A tryptophan on a β-strand is the landmark of this site on ribonuclease VapC from Actinomycetes. Around it lie a neighbouring strand, the N-terminal methionine, an aspartate and the end of a helix, and across this surface sits a minibinder of 63 residues. All the structures and binding effects described here are computed, and none has been measured.

Target sequence: MQVVDASAVLDLLLRTPRGERVHALLDRDDVWAPQLVEVEVCSALARLERAGKVSPERLTRAYDSWRTFPYTAVSLSALRDRAWLLRDSVRVVDAFYVAAAVTLGAPLLTSDARLARSPVKGAAILLAQ

Starting binder: MERKKLIEKFKKNPEAKKLLEKRKEAKKKGINVNVFTSEELEAAKESADSLEEFQAFLKALAK

Co-folded model of the target and the binder:
């Protein structure tokens, strides 16, 4: 069982070098995330398009892969109180992913080194680098 | 651990049994059940004697 954040998902969808590391660490049959990941993945893909950082072809392939990405979601209301308690240790958006990892007793897989360095307790953080 | 044995252990908790039946009915209606609620997480926690069992109950429910 693993929790993934939007950074790990994006690197996997975009097939970056870090995405190869995410793929190697991924427990493919047992991926979990806060439902917030839906917003974050789409928002990040849209930002990359606007910045001209991804070709239209690459964007289409990434989004199509996202549409079929197998994961189990946790409701935000199930995570809200624990995420709120973490607000002094991490950004509140990141706190929902840490809260999911703590609640499930599972590691958090991220490609965000800042999140991996965060002073969080109760969950192991796996950094894809 | 056998999924059938896990489900039978989970059903010994009346609240967990109710949530399992609700999830089964939602699936028959084509309703997406891939989002886990506080009630389902708590029921799995109450029915489990270990982290391994807790995670196994959640995986069995996600099927």
């Amino acid at each position: 069982m693993q929790v993934v954040d939007a950074s790990a998902v994006l690197d996997l969808l975009l097939r970056t070098p870090r995405g190869e590391r995410v793929h190697a660490l991924l427990d493919r049959d047992d991926v979990w995330a806060p439902q917030l990941v839906e917003v974050e993945v789409c928002s990040a893909l849209a930002r990359l398009e606007r910045a001209g950082k991804v070709s239209p072809e690459r964007l289409t392939r990434a989004y199509d892969s996202w549409r079929t990405f197998p994961y189990t979601a946790v409701s935000l209301s199930a995570l809200r109180d624990r995420a709120w308690l973490l607000r002094d240790s991490v950004r509140v958006v990141d706190a929902f992913y840490v809260a999911a990892a703590v609640t499930l007793g599972a590691p958090l897989l991220t490609s965000d080194a800042r999140l991996a360095r965060s002073p969080v307790k109760g969950a192991a953080i796996l950094l894809a680098q | 651990m056998e999924r059938k044995k896990l489900i039978e252990k989970f059903k010994k908790n009346p609240e967990a049994k109710k949530l399992l039946e609700k999830r089964k009915e939602a699936k028959k209606k084509g309703i997406n059940v891939n989002v886990f609620t506080s009630e389902e997480l708590e029921a799995a926690k109450e029915s489990a004697d270990s982290l391994e069992e807790f995670q196994a109950f959640l995986k069995a429910l996600a099927k």

The binder's loop from Asn34 to Phe36 runs along the target's strand, while its fourth helix faces the target's Met1, Asp30, Trp32 and Leu104. Each round alters the parent sequence, meaning the best design up to that point.

In the first round, lysine in place of the binder's Gln55 is a predicted loss for binding. The glutamine, in the fourth helix, rests against the target's Met1 and hydrogen-bonds to the backbone of Leu104 and Gly105. The variant has no reliable modelled position, but a charged, flexible side chain may be a poor substitute for a neutral amide here.

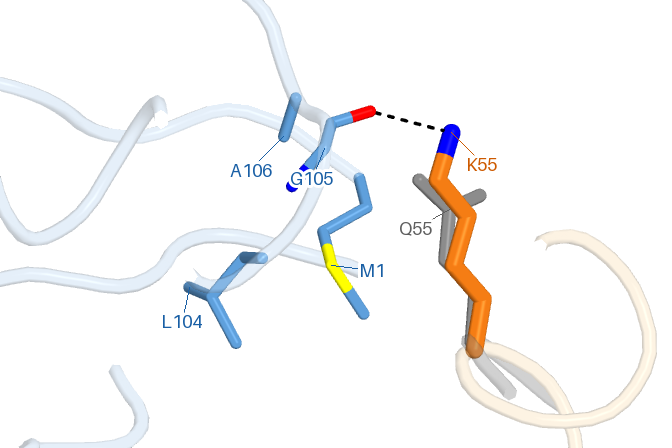
Lysine in place of Gln55 near the target's Met1, Leu104, Gly105 and Ala106, with the old side chain gray, the new one orange and target residues blue. Here and below, any dashes link polar atoms that lie close in one sampled model; the discussion ignores those that don't recur across predictions.

Leucine in place of Phe54, next door, is modelled as far inferior to the parent sequence. The ring lies against the target's Leu104, and with leucine the complex cannot be placed with confidence. The smaller side chain presumably covers too little of this hydrophobic patch.

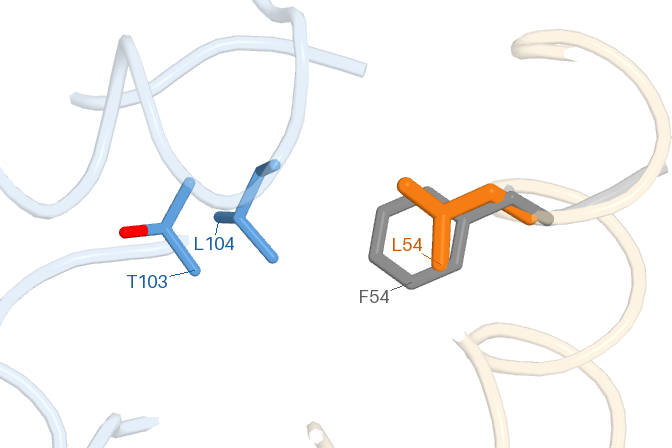
Leucine in place of Phe54, with the target's Thr103 and Leu104.

Isoleucine in place of Leu41, together with phenylalanine in place of Gln55, is predicted to reduce affinity greatly. Leu41, in the binder's third helix, only grazes the target's Val74, Ala78, Thr103 and Leu104. No dependable complex emerges. Phenylalanine cannot make the glutamine's hydrogen bonds, which is a plausible cause, but the two replacements are not separated.

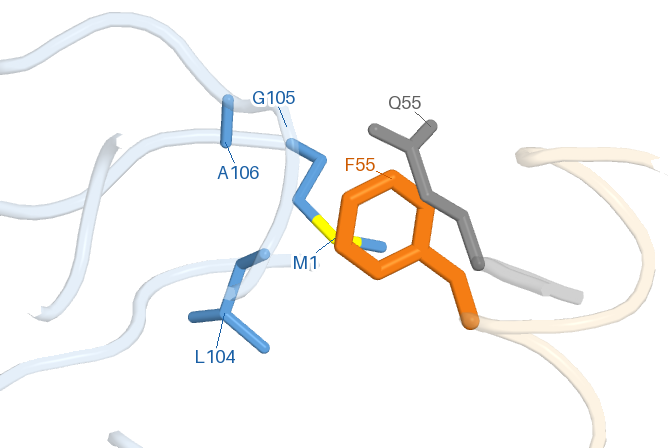
Phenylalanine in place of Gln55, with the target's Met1, Leu104, Gly105 and Ala106.

With aspartate in place of Leu58, the computed complex is much weaker than that of the parent sequence. The leucine, in the fourth helix, nestles against the target's Met1 and Trp32. The variant's position is uncertain, but burying a carboxylate against these nonpolar side chains would be costly.

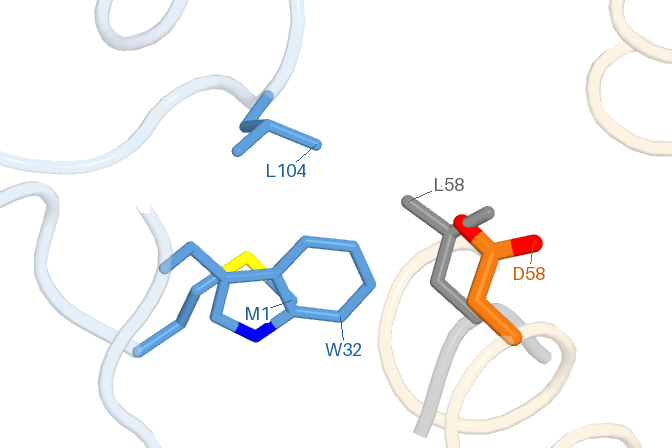
Aspartate in place of Leu58, overlaid on the earlier design's pose, with the target's Met1, Trp32 and Leu104.

With glutamate in place of Gln55, predicted binding is greatly diminished, and the model finds no convincing arrangement. Glutamate has nearly the same shape but lacks the amide NH2. The likely lesson is that the target's backbone at Leu104 and Gly105 needs a hydrogen-bond donor, since its carbonyl oxygens would repel a carboxylate.

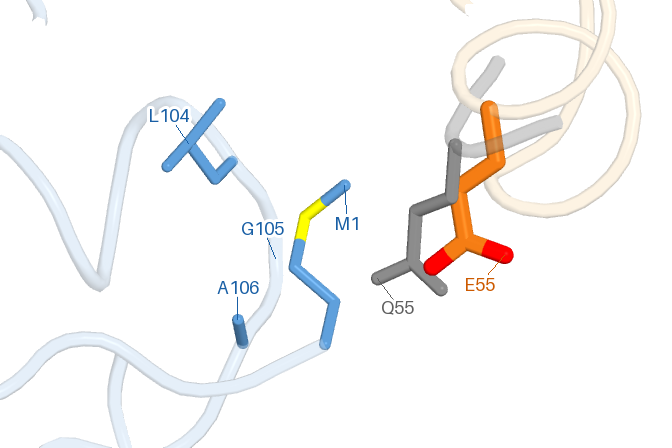
Glutamate in place of Gln55, overlaid on the earlier design's pose, with the target's Met1, Leu104, Gly105 and Ala106.

Asparagine in place of Gln55 is a large predicted loss, again without a trustworthy structure. The amide survives, but on a side chain one methylene shorter. It probably cannot reach the target's backbone while the binder's helix stays seated.

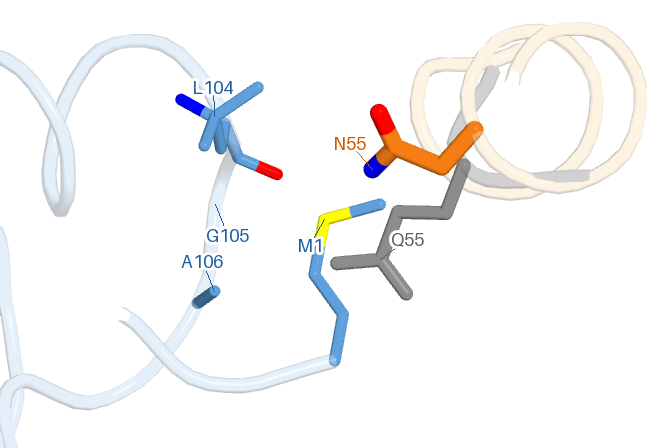
Asparagine in place of Gln55, overlaid on the earlier design's pose, with the target's Met1, Leu104, Gly105 and Ala106.

Phenylalanine in place of Leu58 is expected to make the binder far inferior to the parent sequence. The leucine's fit against the target's Met1 and Trp32 gives way to an ill-defined complex. Hydrophobicity alone seems insufficient, and a rigid ring may be the wrong shape for this space.

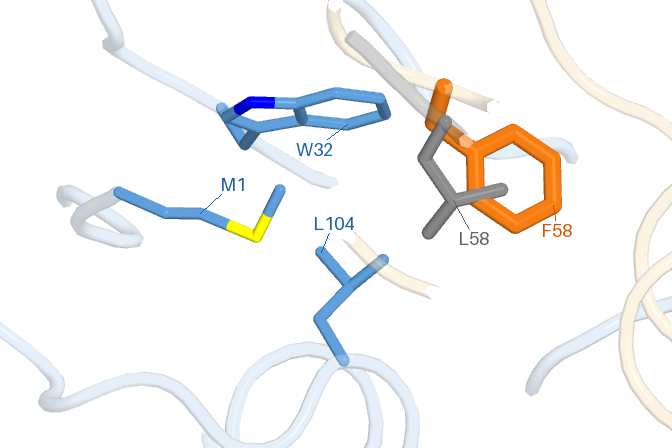
Phenylalanine in place of Leu58, with the target's Met1, Trp32 and Leu104.

Glutamine in place of Leu58 is predicted to reduce affinity sharply, and this variant cannot be positioned reliably either. Even an uncharged polar group seems unwelcome beside the target's Met1 and Trp32. Taken together, the replacements here suggest a need for both the nonpolar character and the shape of leucine.

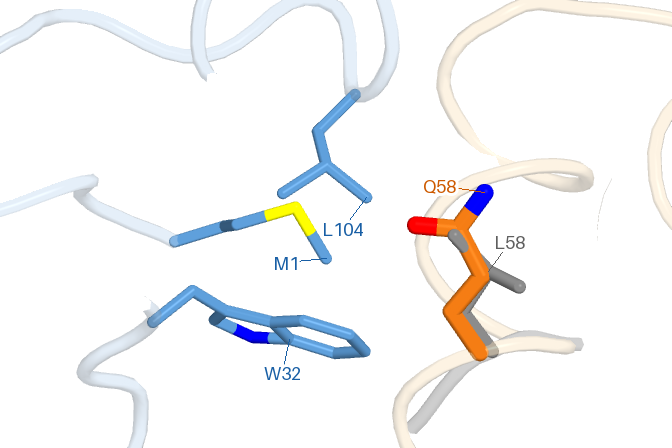
Glutamine in place of Leu58, overlaid on the earlier design's pose, with the target's Met1, Trp32 and Leu104.

The variant with phenylalanine in place of Ala62 is computed to bind less tightly than the parent sequence. The alanine, near the end of the fourth helix, just brushes the target's Trp32 and Thr72. An inflexible ring may crowd that edge, though the model is too uncertain to show it.

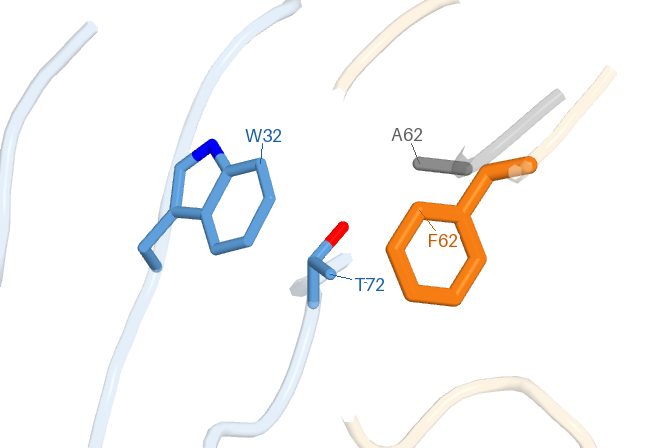
Phenylalanine in place of Ala62, with the target's Trp32 and Thr72.

With arginine in place of Lys59, binding appears enhanced in the prediction. Both side chains reach from the fourth helix to lie against the target's Asp30 and form a salt bridge with it, so the contacts alone do not explain the gain. The flat guanidinium group may engage the carboxylate with better geometry. Arg59 joins the parent sequence.

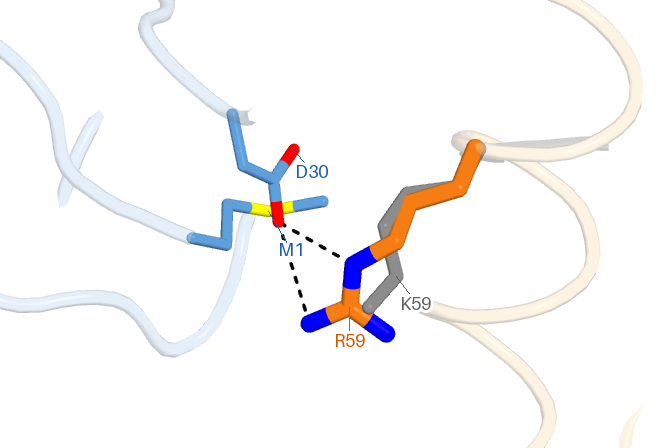
Arginine in place of Lys59, with the target's Met1 and Asp30.

Proline in place of Phe36 is a large loss for predicted binding. This loop residue sets its ring against the target's Trp32 and Thr72, and its main chain hydrogen-bonds to Ala73 and Ser75. The variant has no credible placement. Proline lacks a backbone NH and restricts the chain, so it probably disrupts the pairing with the target's strand.

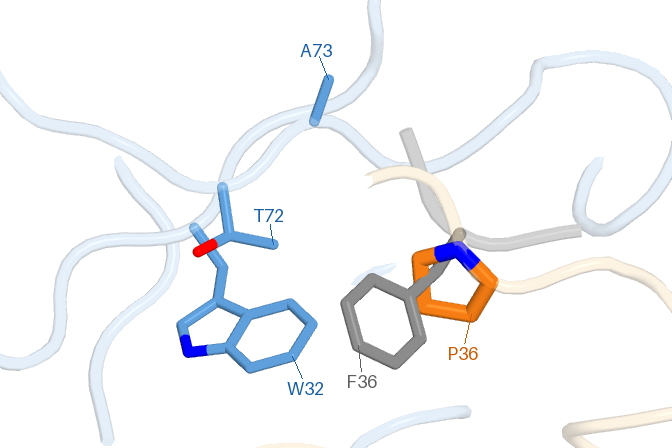
Proline in place of Phe36, with the target's Trp32, Thr72 and Ala73.

Valine in place of Asn34, in the same loop, is modelled as inferior to the parent sequence. The main-chain hydrogen bond to the target's Ala73 is present with either residue, so the contacts offer no explanation. Asparagine may better accommodate the loop's conformation.

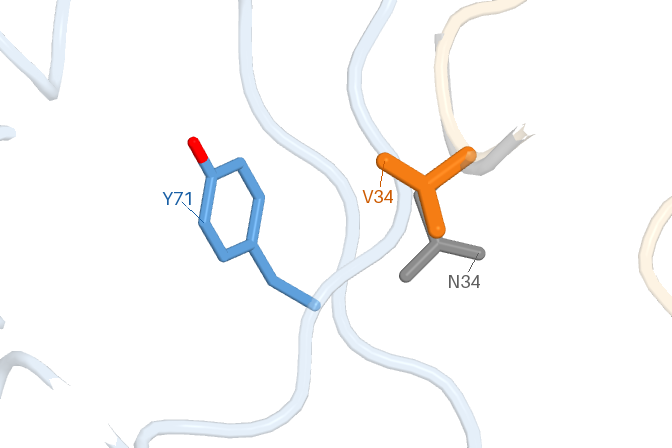
Valine in place of Asn34, with the target's Tyr71.

Isoleucine in place of Phe36 is predicted to enhance affinity. It keeps the contact with the target's Trp32 and the main-chain bonds to Ala73 and Ser75, but gives up Thr72. The binder's Ala62 now meets Thr72 and its Leu41 meets Thr103, while its Leu51 leaves Gly105. A compact β-branched residue suits an extended backbone and may let the helices settle differently. Ile36 is carried forward alongside Arg59.

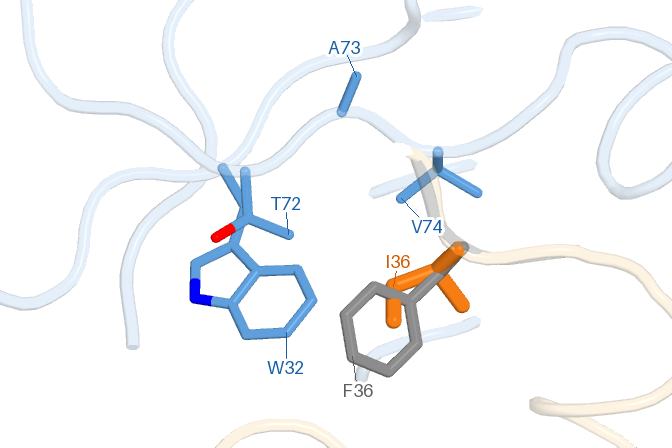
Isoleucine in place of Phe36, with the target's Trp32, Thr72, Ala73 and Val74.

With lysine in place of Ala62, the modelled complex holds about as tightly as that of the parent sequence. Alanine touches the target's Thr72, whereas lysine also hydrogen-bonds to it and reaches Trp32, and the binder's Leu51 regains Gly105. The cost of ordering a flexible side chain may offset these additions. Ala62 stays.

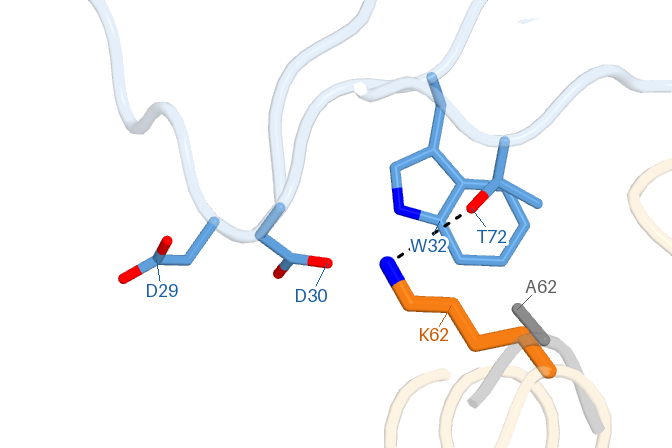
Lysine in place of Ala62, with the target's Asp29, Asp30, Trp32 and Thr72.

With isoleucine in place of Val35 and methionine in place of Arg59, predicted binding is diminished. The binder's Ile35 still touches the target's Gln35 and Ser75 but loses Ala73. Met59 lies against the target's Met1 and Asp30, as the arginine does in this parent, but cannot form the salt bridge, and the binder's Arg3 takes up Asp30 instead. The binder's Ile36 also loses a hydrogen bond to Ser75, and its Leu58 leaves Trp32. Either replacement could be responsible.

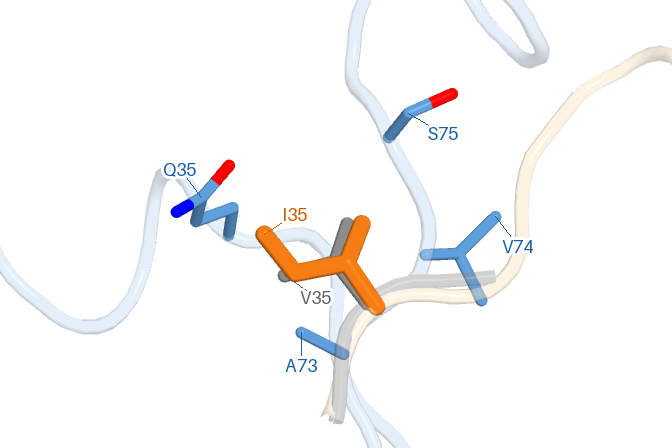
Isoleucine in place of the binder's Val35, with the target's Gln35, Ala73, Val74 and Ser75.

Threonine in place of Val35 is binding-neutral by computation. It keeps the target's Ala73 and Ser75 as neighbours and trades the target's Gln35 for Val74. The two side chains are nearly the same shape, which suggests that size matters more here than polarity. The parent sequence keeps its valine.

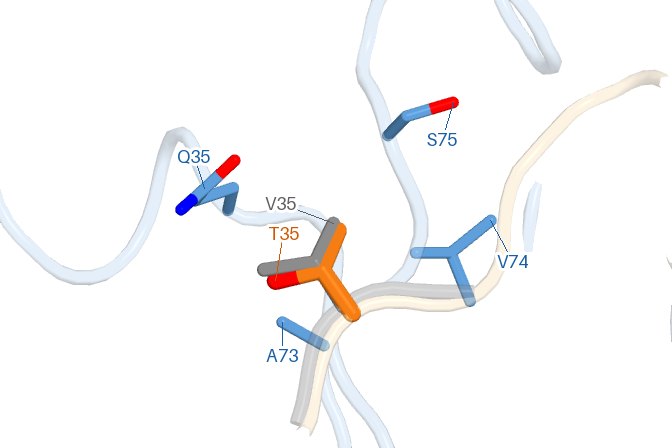
Threonine in place of the binder's Val35, with the target's Gln35, Ala73, Val74 and Ser75.

Glutamine in place of Thr37, with tryptophan in place of Gln55, leaves the binder on par with the parent sequence in the prediction. The loop threonine only skims the target's Ser75 and Ala78, whereas Gln37 hydrogen-bonds to Ser75. Trp55 keeps the Met1 contact and the bond to the Leu104 backbone, loses the bond to Gly105 and reaches Ala106. The binder's Arg59 draws back from Met1 and Asp30 but retains its salt bridge. The indole NH fits the idea of a neutral donor with enough reach at position 55, although Gln37 could be masking a cost. Neither replacement is kept.

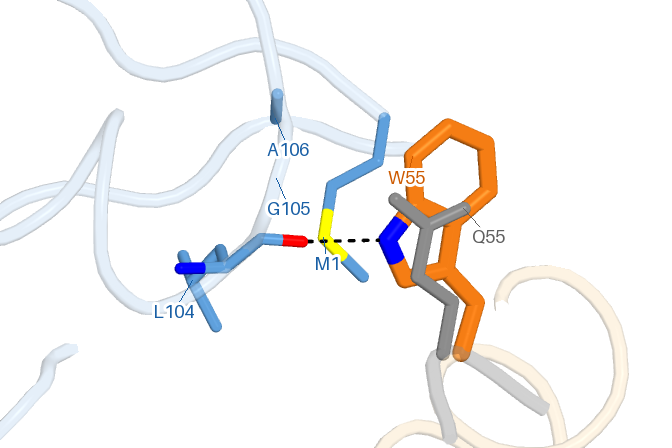
Tryptophan in place of Gln55, with the target's Met1, Leu104, Gly105 and Ala106.

Tyrosine in place of Ile36, combined with leucine in place of Phe54, is predicted to reduce affinity severely. The parent residues meet the target's Trp32 and Leu104 respectively, and the variant yields no reliable complex. Leu54 on its own was already a large predicted loss in an earlier parent, so this round says little about tyrosine.

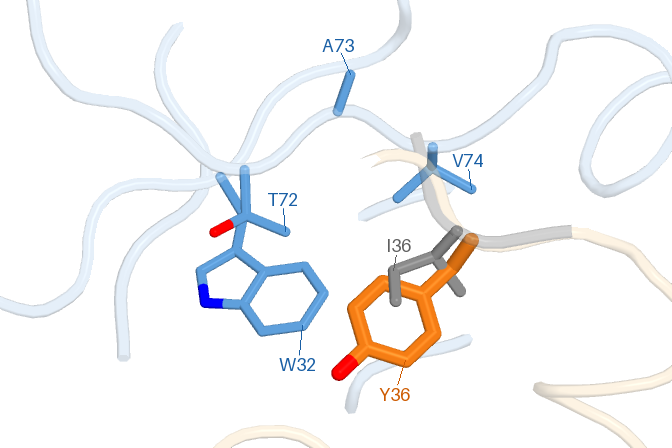
Tyrosine in place of Ile36, with the target's Trp32, Thr72, Ala73 and Val74.

The variant with alanine in place of Ser38 and isoleucine in place of Leu41 is computed to bind more tightly than the parent sequence. These third-helix positions keep their partners, the target's Ala78 and Thr103 respectively. The only new feature is the binder's Lys45 approaching the target's Arg82, a pairing of like charges, so the contacts do not account for the gain. Alanine may suit the helix and its nonpolar neighbour, or isoleucine may fit more snugly. Both are kept, and the credit cannot be divided.

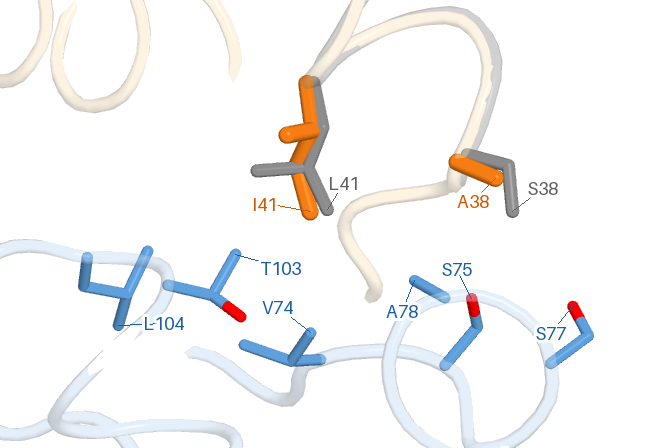
Alanine in place of Ser38 and isoleucine in place of Leu41, with the target's Val74, Ser75, Ser77, Ala78, Thr103 and Leu104.

That variant is the best design overall. It carries Ile36, Ala38, Ile41 and Arg59, its interface is modelled with confidence, and it is predicted to bind far better than the starting binder.

Final binder: MERKKLIEKFKKNPEAKKLLEKRKEAKKKGINVNVITAEEIEAAKESADSLEEFQAFLRALAK

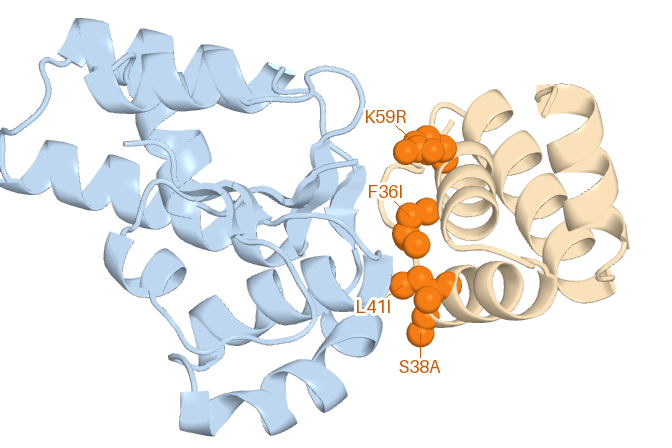
The whole final complex, with the target pale blue, the binder pale orange and the side chains that differ from the start as orange spheres.

For this target, the predictions favor a binder loop whose main chain pairs with the target's Ala73 and Ser75, with asparagine at 34, valine or threonine at 35, and isoleucine at 36 against Trp32. In the fourth helix they favor phenylalanine at 54 over the target's Leu104, a long neutral donor such as glutamine at 55 for the backbone of Leu104 and Gly105, leucine at 58 against Trp32, and arginine at 59 for Asp30. Alanine at 38 and isoleucine at 41 are favored as a pair, facing the target's Ala78 and Thr103, while position 62 accepts alanine or lysine. The predictions argue against valine at 34, proline at 36, shrinking the ring at 54 to leucine, a charged or shortened side chain at 55, a polar or aromatic residue at 58, and phenylalanine at 62.